Mutating an antibody Fv against the bacterial ribonuclease VapC

The target is ribonuclease VapC: MNKFVLDASVVLAFLNREPGFETIAALLEEAAISAVNVAEAATKLADKGANRIQETIRELKLEIMDFDEHLAYRAAALRRATRKTGLSLGDRACLATAQKLGVPAVTADRKWAQLRLDVEIQVVR

The starting Fv, with VH and VL each numbered sequentially, is: VH: QVQLQESGPGLVKPSQTLSLTCSFSGFSLSTSYVRVGWIRQPSGKGLEWLAHIAYNWPDLYNPSLKSRLTISKDTSKNQVSLKITSVTAADTAVYFCARRSGPGLTFNSWGQGTLVTVSS VL: DIQMTQSTSSLSASVGDRVTITCRASQSVYGDLNWYQQKPGKAVKLLIYWTNKLQSGVPSRFSGSGSGTDYTLTISSLQQEDFATYFCQQTLELPYTFGQGTKLEIK

This is the structural model for those sequences.
């Protein structure tokens, strides 16, 4: 069973071997990710000219969660509480998926630490 | 097995502080993505969510009551407590503690409740 | 706050009946709707979450449906142990509000 939901920033921090990526490696074993966040990560890799993007993401062996209609409206409802923090639709998709699964959302974005939501948020460095 | 048990004073005078304790077993607040919360039910009426607390995440309160509520925990004793200040007859209710875990933001394990009466 | 209304406070029914309990939200809750069962002297029990997802261990005669502001709990063939009070709850936004309950009684 998955114990975490990752956002795109965590995946990119791991792939870029940013400081602390070893801690992220341990999380990957038990993590899910929204398909929206996969799209974000893949887009950023494409913008940098990366080859074999799909293969690179699949090698992480994350459970990729579909973003269905129910999650779409949950993500919309999160807009009010996250508006001033400036979270994207992708960020809210991550949070909504974590709420659905009943597990923490994990991010490399320190701005999430200020959120007061009914979902646990873990910020990795 | 997950079990929760409420304890409280039974009777409280108006303007005093109501204190409640939830003792639980079969899970730990410190080792899971779990919350313990308080819900109350006035006689013949619906349920009202009051607050919930987690190990490593901020307490959340019903905004209409936030100024009078304090939720706290003693993780080593598997206990969660609630205080309600300046009570009135409107605070007379059965008080439940409940565990939140898993999908759907659900209260999936409840205690049996404890009656608190506010009377002069 | 989102108000949850169960227009029927009490229902009478017989074993074997099909029973429907309704719940209306003051604004759309987009399927973020749970159902609970309460019996005197017993712990409250979760039945249904996210409109129609059956909690583990709940008999398949229980089902949920609805969208927007209007939701229903259905018991397809009422059993002796199903006489209880049933509550809906929205979980779209805080505070997570409950309906006032519908008591299901023996006819």
């Amino acid at each position: 069973m998955n114990k975490f939901v990752l956002d795109a920033s965590v995946v990119l921090a791991f792939l870029n071997r940013e400081p602390g990526f070893e801690t992220i490696a341990a999380l990957l074993e038990e993590a899910a990710i929204s398909a929206v966040n996969v799209a974000e990560a893949a887009t950023k890799l494409a913008d940098k000219g990366a080859n074999r993007i799909q293969e690179t993401i699949r090698e992480l062996k994350l459970e990729i969660m579909d973003f269905d209609e129910h999650l779409a409206y949950r993500a919309a409802a999160l807009r009010r509480a996250t508006r001033k923090t400036g979270l994207s639709l992708g960020d809210r998709a991550c949070l909504a998926t974590a709420q659905k699964l009943g597990v923490p959302a994990v991010t490399a974005d320190r701005k999430w630490a200020q959120l007061r939501l009914d979902v646990e948020i873990q910020v990795v460095r | 097995q997950v079990q929760l048990q409420e304890s409280g004073p039974g009777l409280v005078k108006p303007s005093q502080t109501l204190s409640l304790t939830c003792s639980f077993s079969g899970f730990s607040l410190s080792t899971s993505y779990v919350r313990v919360g308080w819900i109350r039910q006035p006689s013949g009426k619906g349920l009202e969510w009051l607050a919930h607390i987690a190990y490593n995440w901020p307490d959340l309160y019903n905004p209409s009551l936030k100024s009078r509520l304090t939720i706290s925990k003693d993780t080593s004793k598997n206990q969660v407590s609630l205080k309600i200040t300046s009570v009135t007859a409107a605070d007379t209710a059965v008080y439940f503690c409940a565990r939140r875990s898993g999908p759907g933001l659900t209260f999936n394990s409840w205690g049996q409740g404890t009656l608190v009466t506010v009377s002069s | 706050d989102i108000q949850m209304t169960q227009s029927t406070s009490s229902l009478s029914a017989s074993v074997g009946d099909r029973v429907t309990i309704t719940c209306r939200a003051s604004q759309s809750v987009y399927g973020d709707l749970n159902w609970y069962q309460q019996k005197p002297g017993k712990a409250v029990k979760l039945l249904i979450y996210w409109t129609n997802k059956l909690q583990s261990g709940v008999p398949s005669r229980f089902s949920g449906s609805g969208s927007g502001t209007d939701y229903t709990l259905t018991i397809s063939s009422l059993q002796q142990e199903d006489f209880a009070t049933y509550f809906c709850q929205q979980t779209l936004e805080l505070p997570y509000t409950f309906g006032q309950g519908t008591k299901l009684e023996i006819k």

All structures and binding effects described here are computed, and however plausible they look, none has been measured.

What happens if we make VH P103E and VL N52S? The proline only grazes target residues Q99 to G102, and the asparagine has no consistent contact with VapC. Predicted affinity is essentially unchanged. The glutamate brushes target K100 and L101 without forming a salt bridge, and the serine finds no partner, so both positions appear peripheral. The starting Fv remains the parent sequence, the best so far, on which the next design is built.

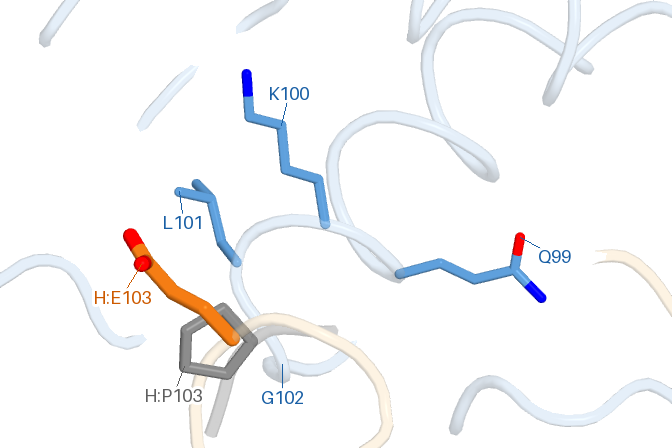
VH P103E beside target Q99 to G102, with the old side chain gray, the new one orange and the target residues blue. The close-ups each come from a single predicted structure, whose polar contacts are dashed; the text goes by what most predictions agree on, which may be fewer bonds.

VH W57 lies against target V119, E120 and I121 and hydrogen-bonds to the backbone of L117 and V119, while VH G102 skims target L101 and G102. How does a design with VH W57Q and G102Y fare? Its predicted affinity is lower, and we keep neither mutation. The glutamine still meets E120 and I121 and bonds to the I121 backbone, but loses the links to L117 and V119. The tyrosine rests on L101, which may be too little to replace a broad ring lying along the target's backbone.

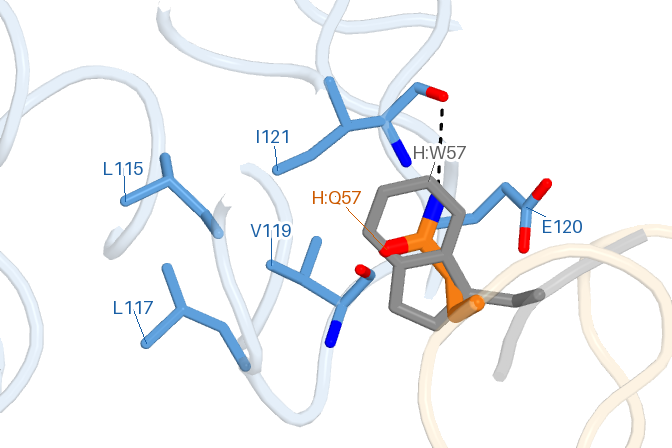
VH W57Q with target L117, V119, E120 and I121.

What about VH L60K with VL Y96N? Both original residues touch target D118, and the tyrosine also hydrogen-bonds to it. Predicted affinity decreases sharply, so the parent sequence stays. The complex cannot be modelled reliably, which leaves no new contacts to read. A lysine might seem a natural partner for an aspartate, but perhaps the fit of leucine and tyrosine around D118 matters more than added charge.

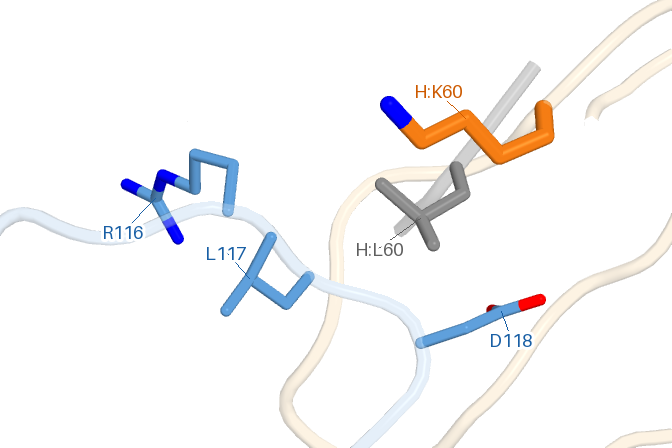
VH L60K with target R116, L117 and D118.

VL D32 forms a salt bridge with target R74 and a hydrogen bond with H70, whereas VL E93 has no lasting partner. What do VL D32S and E93Y do together? Predicted affinity increases, and this design becomes the parent sequence. The serine hydrogen-bonds to R74, and the tyrosine settles against target A77. Elsewhere, VH L105 and VL W50 gain contact with target Q99, and VL L92 with R74. The wider packing probably outweighs the lost salt bridge, though we cannot credit either mutation alone.

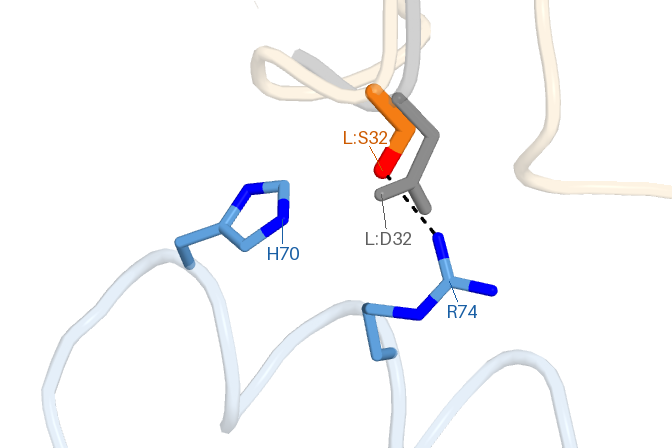
VL D32S with target H70 and R74.

Now VL S32 hydrogen-bonds to target R74, and VL L92 leans on R74 and A77. Where do VL S32M and L92I take us? Predicted affinity is lower, and both are set aside. Methionine touches R74 without the hydrogen bond, while isoleucine keeps the leucine's contacts and bonds to R74 through its backbone. However, VL W50 and T91 lose their links to R74, and VH W57 loses its bond to target V119. The altered shapes may disturb how the arginine sits among its partners.

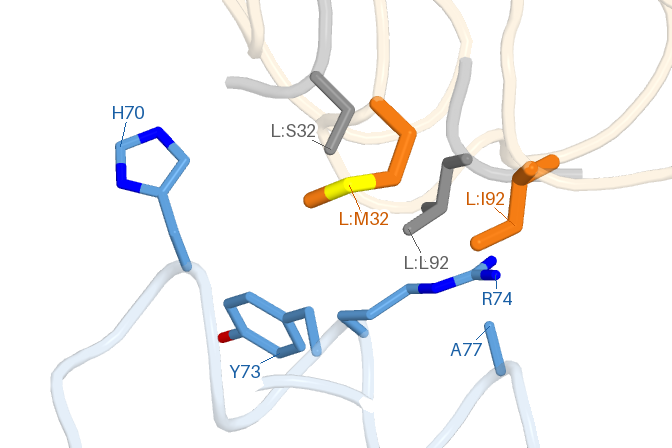
VL L92I and S32M with target H70, Y73, R74 and A77.

What should we expect from VH P58H and VL T91D? The proline rests against target R116, and the threonine bonds to target R74 through its own backbone. Predicted affinity is higher, and both mutations join the parent sequence. The histidine stays against R116 and adds hydrogen bonds to it and to the backbone of target L115. The aspartate keeps the backbone bond and adds a salt bridge to R74. Each offers an arginine a new polar interaction, so either or both could account for the gain.

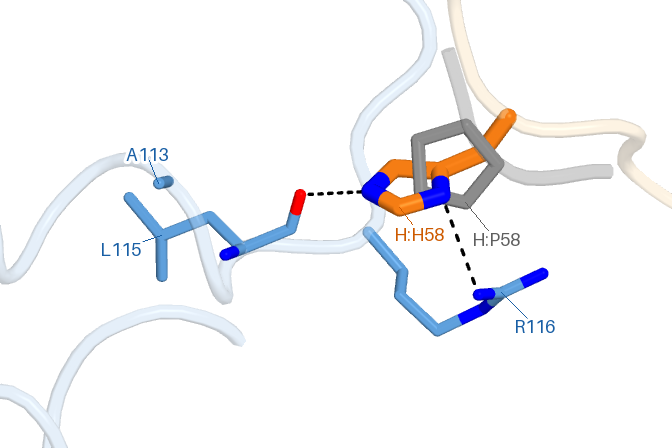
VH P58H with target A113, L115 and R116.

VH N56 only just reaches target E120, and VL T51 makes no regular contact. What comes of VH N56R and VL T51N? Predicted affinity increases, so the parent sequence takes up both. The contacts do not explain why: the arginine still only grazes E120, the asparagine has no partner, and VH L105 loses touch with target Q99. Longer-range attraction between arginine and glutamate is possible, but that is a guess.

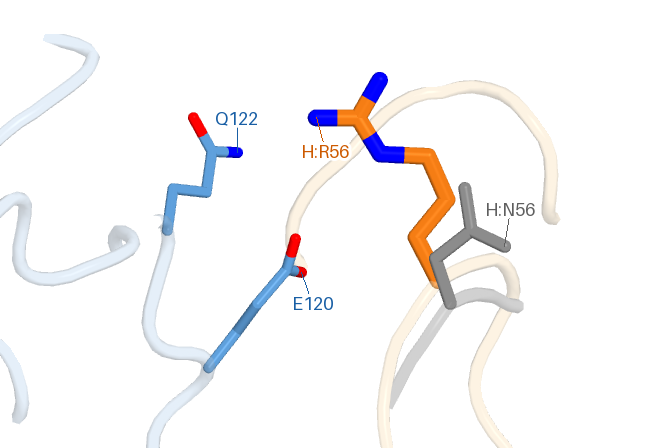
VH N56R with target E120 and Q122.

How does the interface respond to VH Y33E and VL G31R? The tyrosine lies over target V103 and P104, and the glycine lightly meets target H70. This design has lower predicted affinity and is dropped. The glutamate makes only glancing contact with target K3, G102 and P104, and the arginine does no more at H70 than glycine did. Valine and proline present a nonpolar surface, which a ring probably covers better than a carboxylate that prefers water.

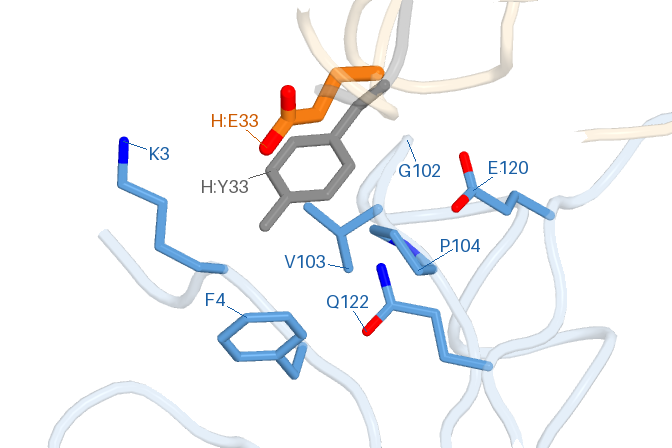
VH Y33E with target K3, G102, V103 and P104.

VH G102 skims target L101 and G102, and VH G104 makes backbone-to-backbone hydrogen bonds with target Q99 and K100. What if we introduce VH G102Y and G104H? Predicted affinity is much lower, and the glycines stay. The tyrosine reaches target M1, L101 and G102, but the histidine merely brushes K100, with the backbone bonds gone. VL Y30 and W50 lose contacts too. Glycine at VH 104 probably lets the loop approach closely, although G102Y has now appeared in two losing designs and may share the blame.

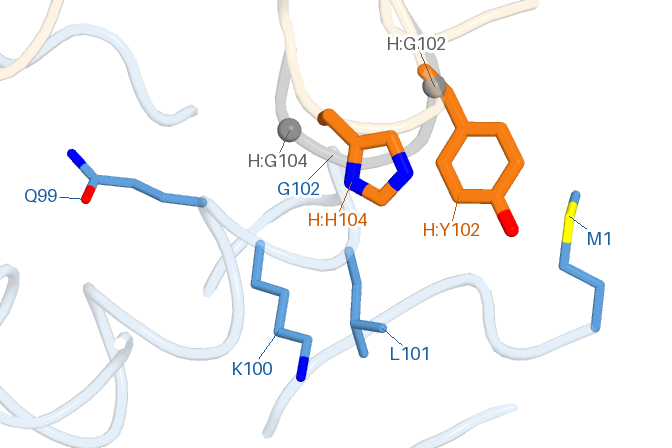
VH G102Y and G104H with target M1 and Q99 to G102.

What follows from VH P103S and VL D91Q? The proline sits loosely beside target Q99 to G102, while the aspartate holds target R74 by a salt bridge and a backbone hydrogen bond. Predicted affinity decreases, leaving the parent sequence as it is. The serine remains marginal, and the glutamine keeps only the backbone bond. Since the earlier design that replaced this proline made little difference, the missing charge at VL 91 is the likelier cause.

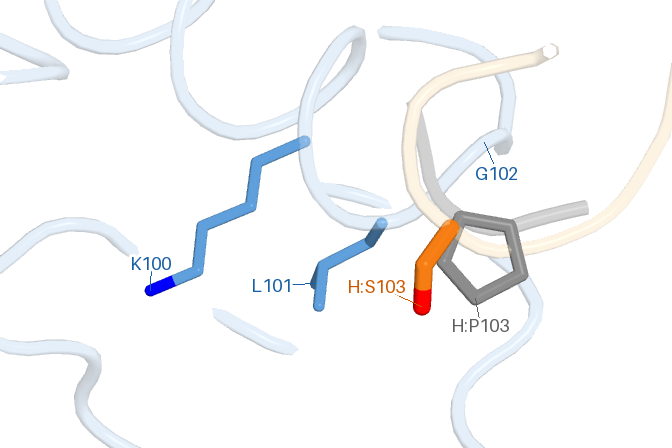
VH P103S with target K100, L101 and G102.

VL Y30 lies against target Y73 and bonds through its backbone to H70, and VL W50 spans target H70, R74, Q99 and K100. What is the effect of exchanging ring types with VL Y30W and W50Y? We see a large decrease in predicted affinity and keep the original rings. The new tryptophan retains Y73 but loses the H70 bond, and the new tyrosine no longer reaches Q99. Added VH contacts with target D118 and Q99 do not compensate. Ring size and shape seem to matter at one or both sites.

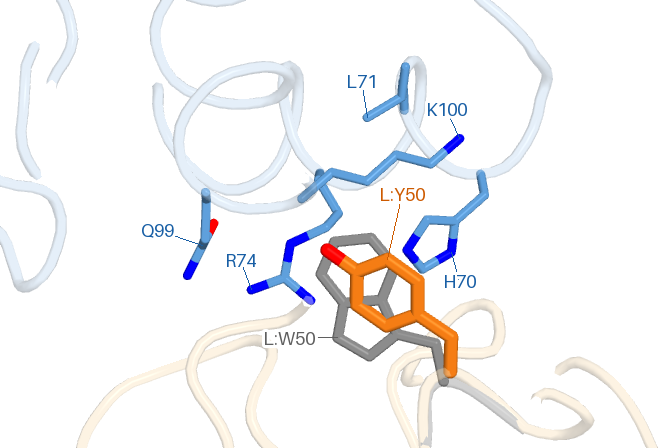
VL W50Y with target H70, R74, Q99 and K100.

And VH R100P with VL G31A? The arginine forms a salt bridge with target D118, and the glycine grazes target H70. Predicted affinity is lower, so neither is carried forward. The proline has no stable contact, and the alanine remains at the fringe of H70. Nearby packing shifts, with VH R35 and L60 gaining contacts and VL W50 losing target Q99. The lost salt bridge is the simplest explanation, though proline may also reshape the loop.

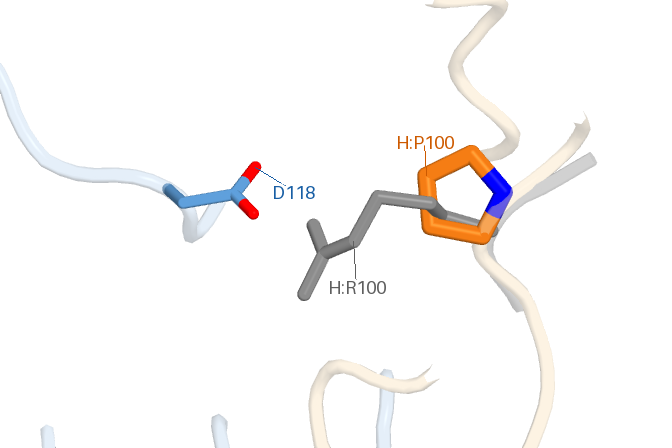
VH R100P with target D118.

VH Y33 covers target V103 and P104, while VL Y30 meets target Y73 and bonds to H70. How do aliphatic replacements, VH Y33I and VL Y30L, compare? Predicted affinity decreases greatly, and the parent sequence keeps its tyrosines. Isoleucine reaches only P104, and leucine touches Y73 without the backbone bond to H70, although VH L105 regains target Q99. Being hydrophobic is apparently not enough, and the reach and flat face of tyrosine may be what suits these surfaces.

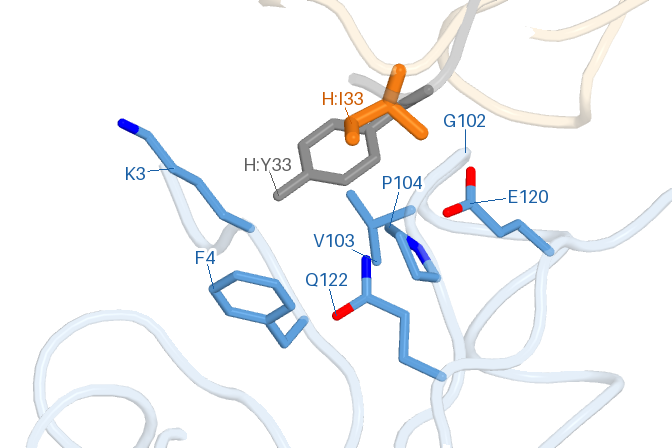
VH Y33I with target K3, F4, V103 and P104.

What do we get from VL D91H and Y93F? The aspartate has its salt bridge and backbone bond to target R74, and the tyrosine rests on target A77. Predicted affinity is far lower, and the design is discarded. Histidine keeps the backbone bond but trades the salt bridge for a hydrogen bond, while phenylalanine still covers A77. VH G104 and VL W50 lose their links to target Q99, and VH R35 its bond to the target D118 backbone. As with glutamine, removing the negative charge at VL 91 looks costly, though the missing tyrosine hydroxyl could contribute.

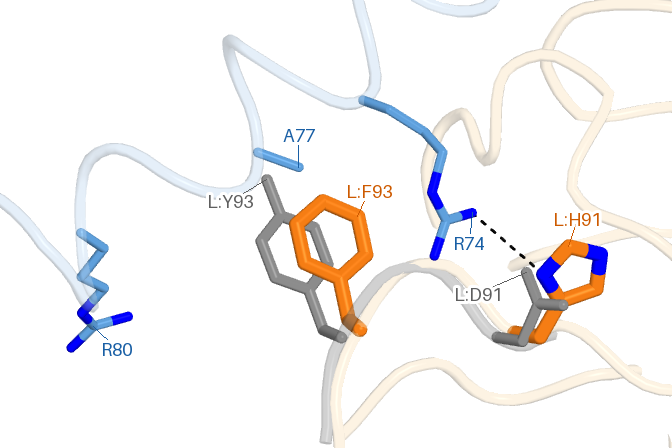
VL D91H and Y93F with target R74, A77 and R80.

VH H58 touches and hydrogen-bonds to target R116, and VL L92 lies against target R74 and A77. What happens when VH H58D and VL L92E place acids at these sites? Predicted affinity decreases steeply, and the parent sequence stands. No dependable arrangement of the complex emerges, so contacts cannot tell us why. Possibly the acids give up packing and pay to shed water without reaching a good salt-bridge geometry.

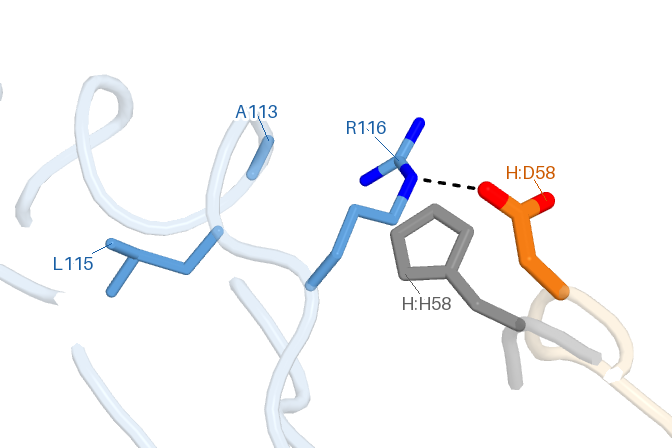
VH H58D with target A113, L115 and R116.

The best design overall carries VH N56R and P58H with VL D32S, T51N, T91D and E93Y. Its predicted affinity is much higher than that of the starting Fv, and its interface is modelled with confidence.

Its sequence is: VH: QVQLQESGPGLVKPSQTLSLTCSFSGFSLSTSYVRVGWIRQPSGKGLEWLAHIAYRWHDLYNPSLKSRLTISKDTSKNQVSLKITSVTAADTAVYFCARRSGPGLTFNSWGQGTLVTVSS VL: DIQMTQSTSSLSASVGDRVTITCRASQSVYGSLNWYQQKPGKAVKLLIYWNNKLQSGVPSRFSGSGSGTDYTLTISSLQQEDFATYFCQQDLYLPYTFGQGTKLEIK

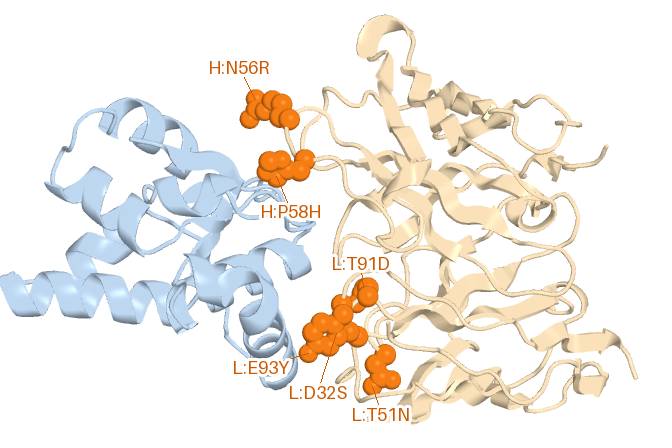
The whole final complex, with the target pale blue, the binder pale orange and the side chains that differ from the start as orange spheres.

So what does VapC want from a binder? The predictions favor surrounding two charged target residues with complementary partners. Target D118 takes salt bridges from VH R35 and R100, hydrogen bonds from VH H52 and VL Y96, and packing from VH L60. Target R74 is best served by an aspartate at VL 91, a small polar serine at VL 32 and a leucine alongside at VL 92.

Around these centres, the predictions favor particular rings: tryptophan at VH 57 along target V119 to I121, tryptophan at VL 50 across H70, R74, Q99 and K100, and histidine at VH 58 against R116. Tyrosines suit VH 33 over target V103 and P104, VL 30 against Y73, and VL 93 against A77. Glycine at VH 104 pairs its backbone with the target's. VH R56 and VL N51 belong to the favored design without a clear structural role.

Because the mutations came in pairs, advice on any single position is an inference. With that caution, the predictions argue against removing the charge at VL 91 or VH 100, replacing the original aromatic side chains at the interface, crowding VH 102 and 104 with bulky groups, or trading a well-fitted side chain for a charge simply because an opposite charge lies nearby.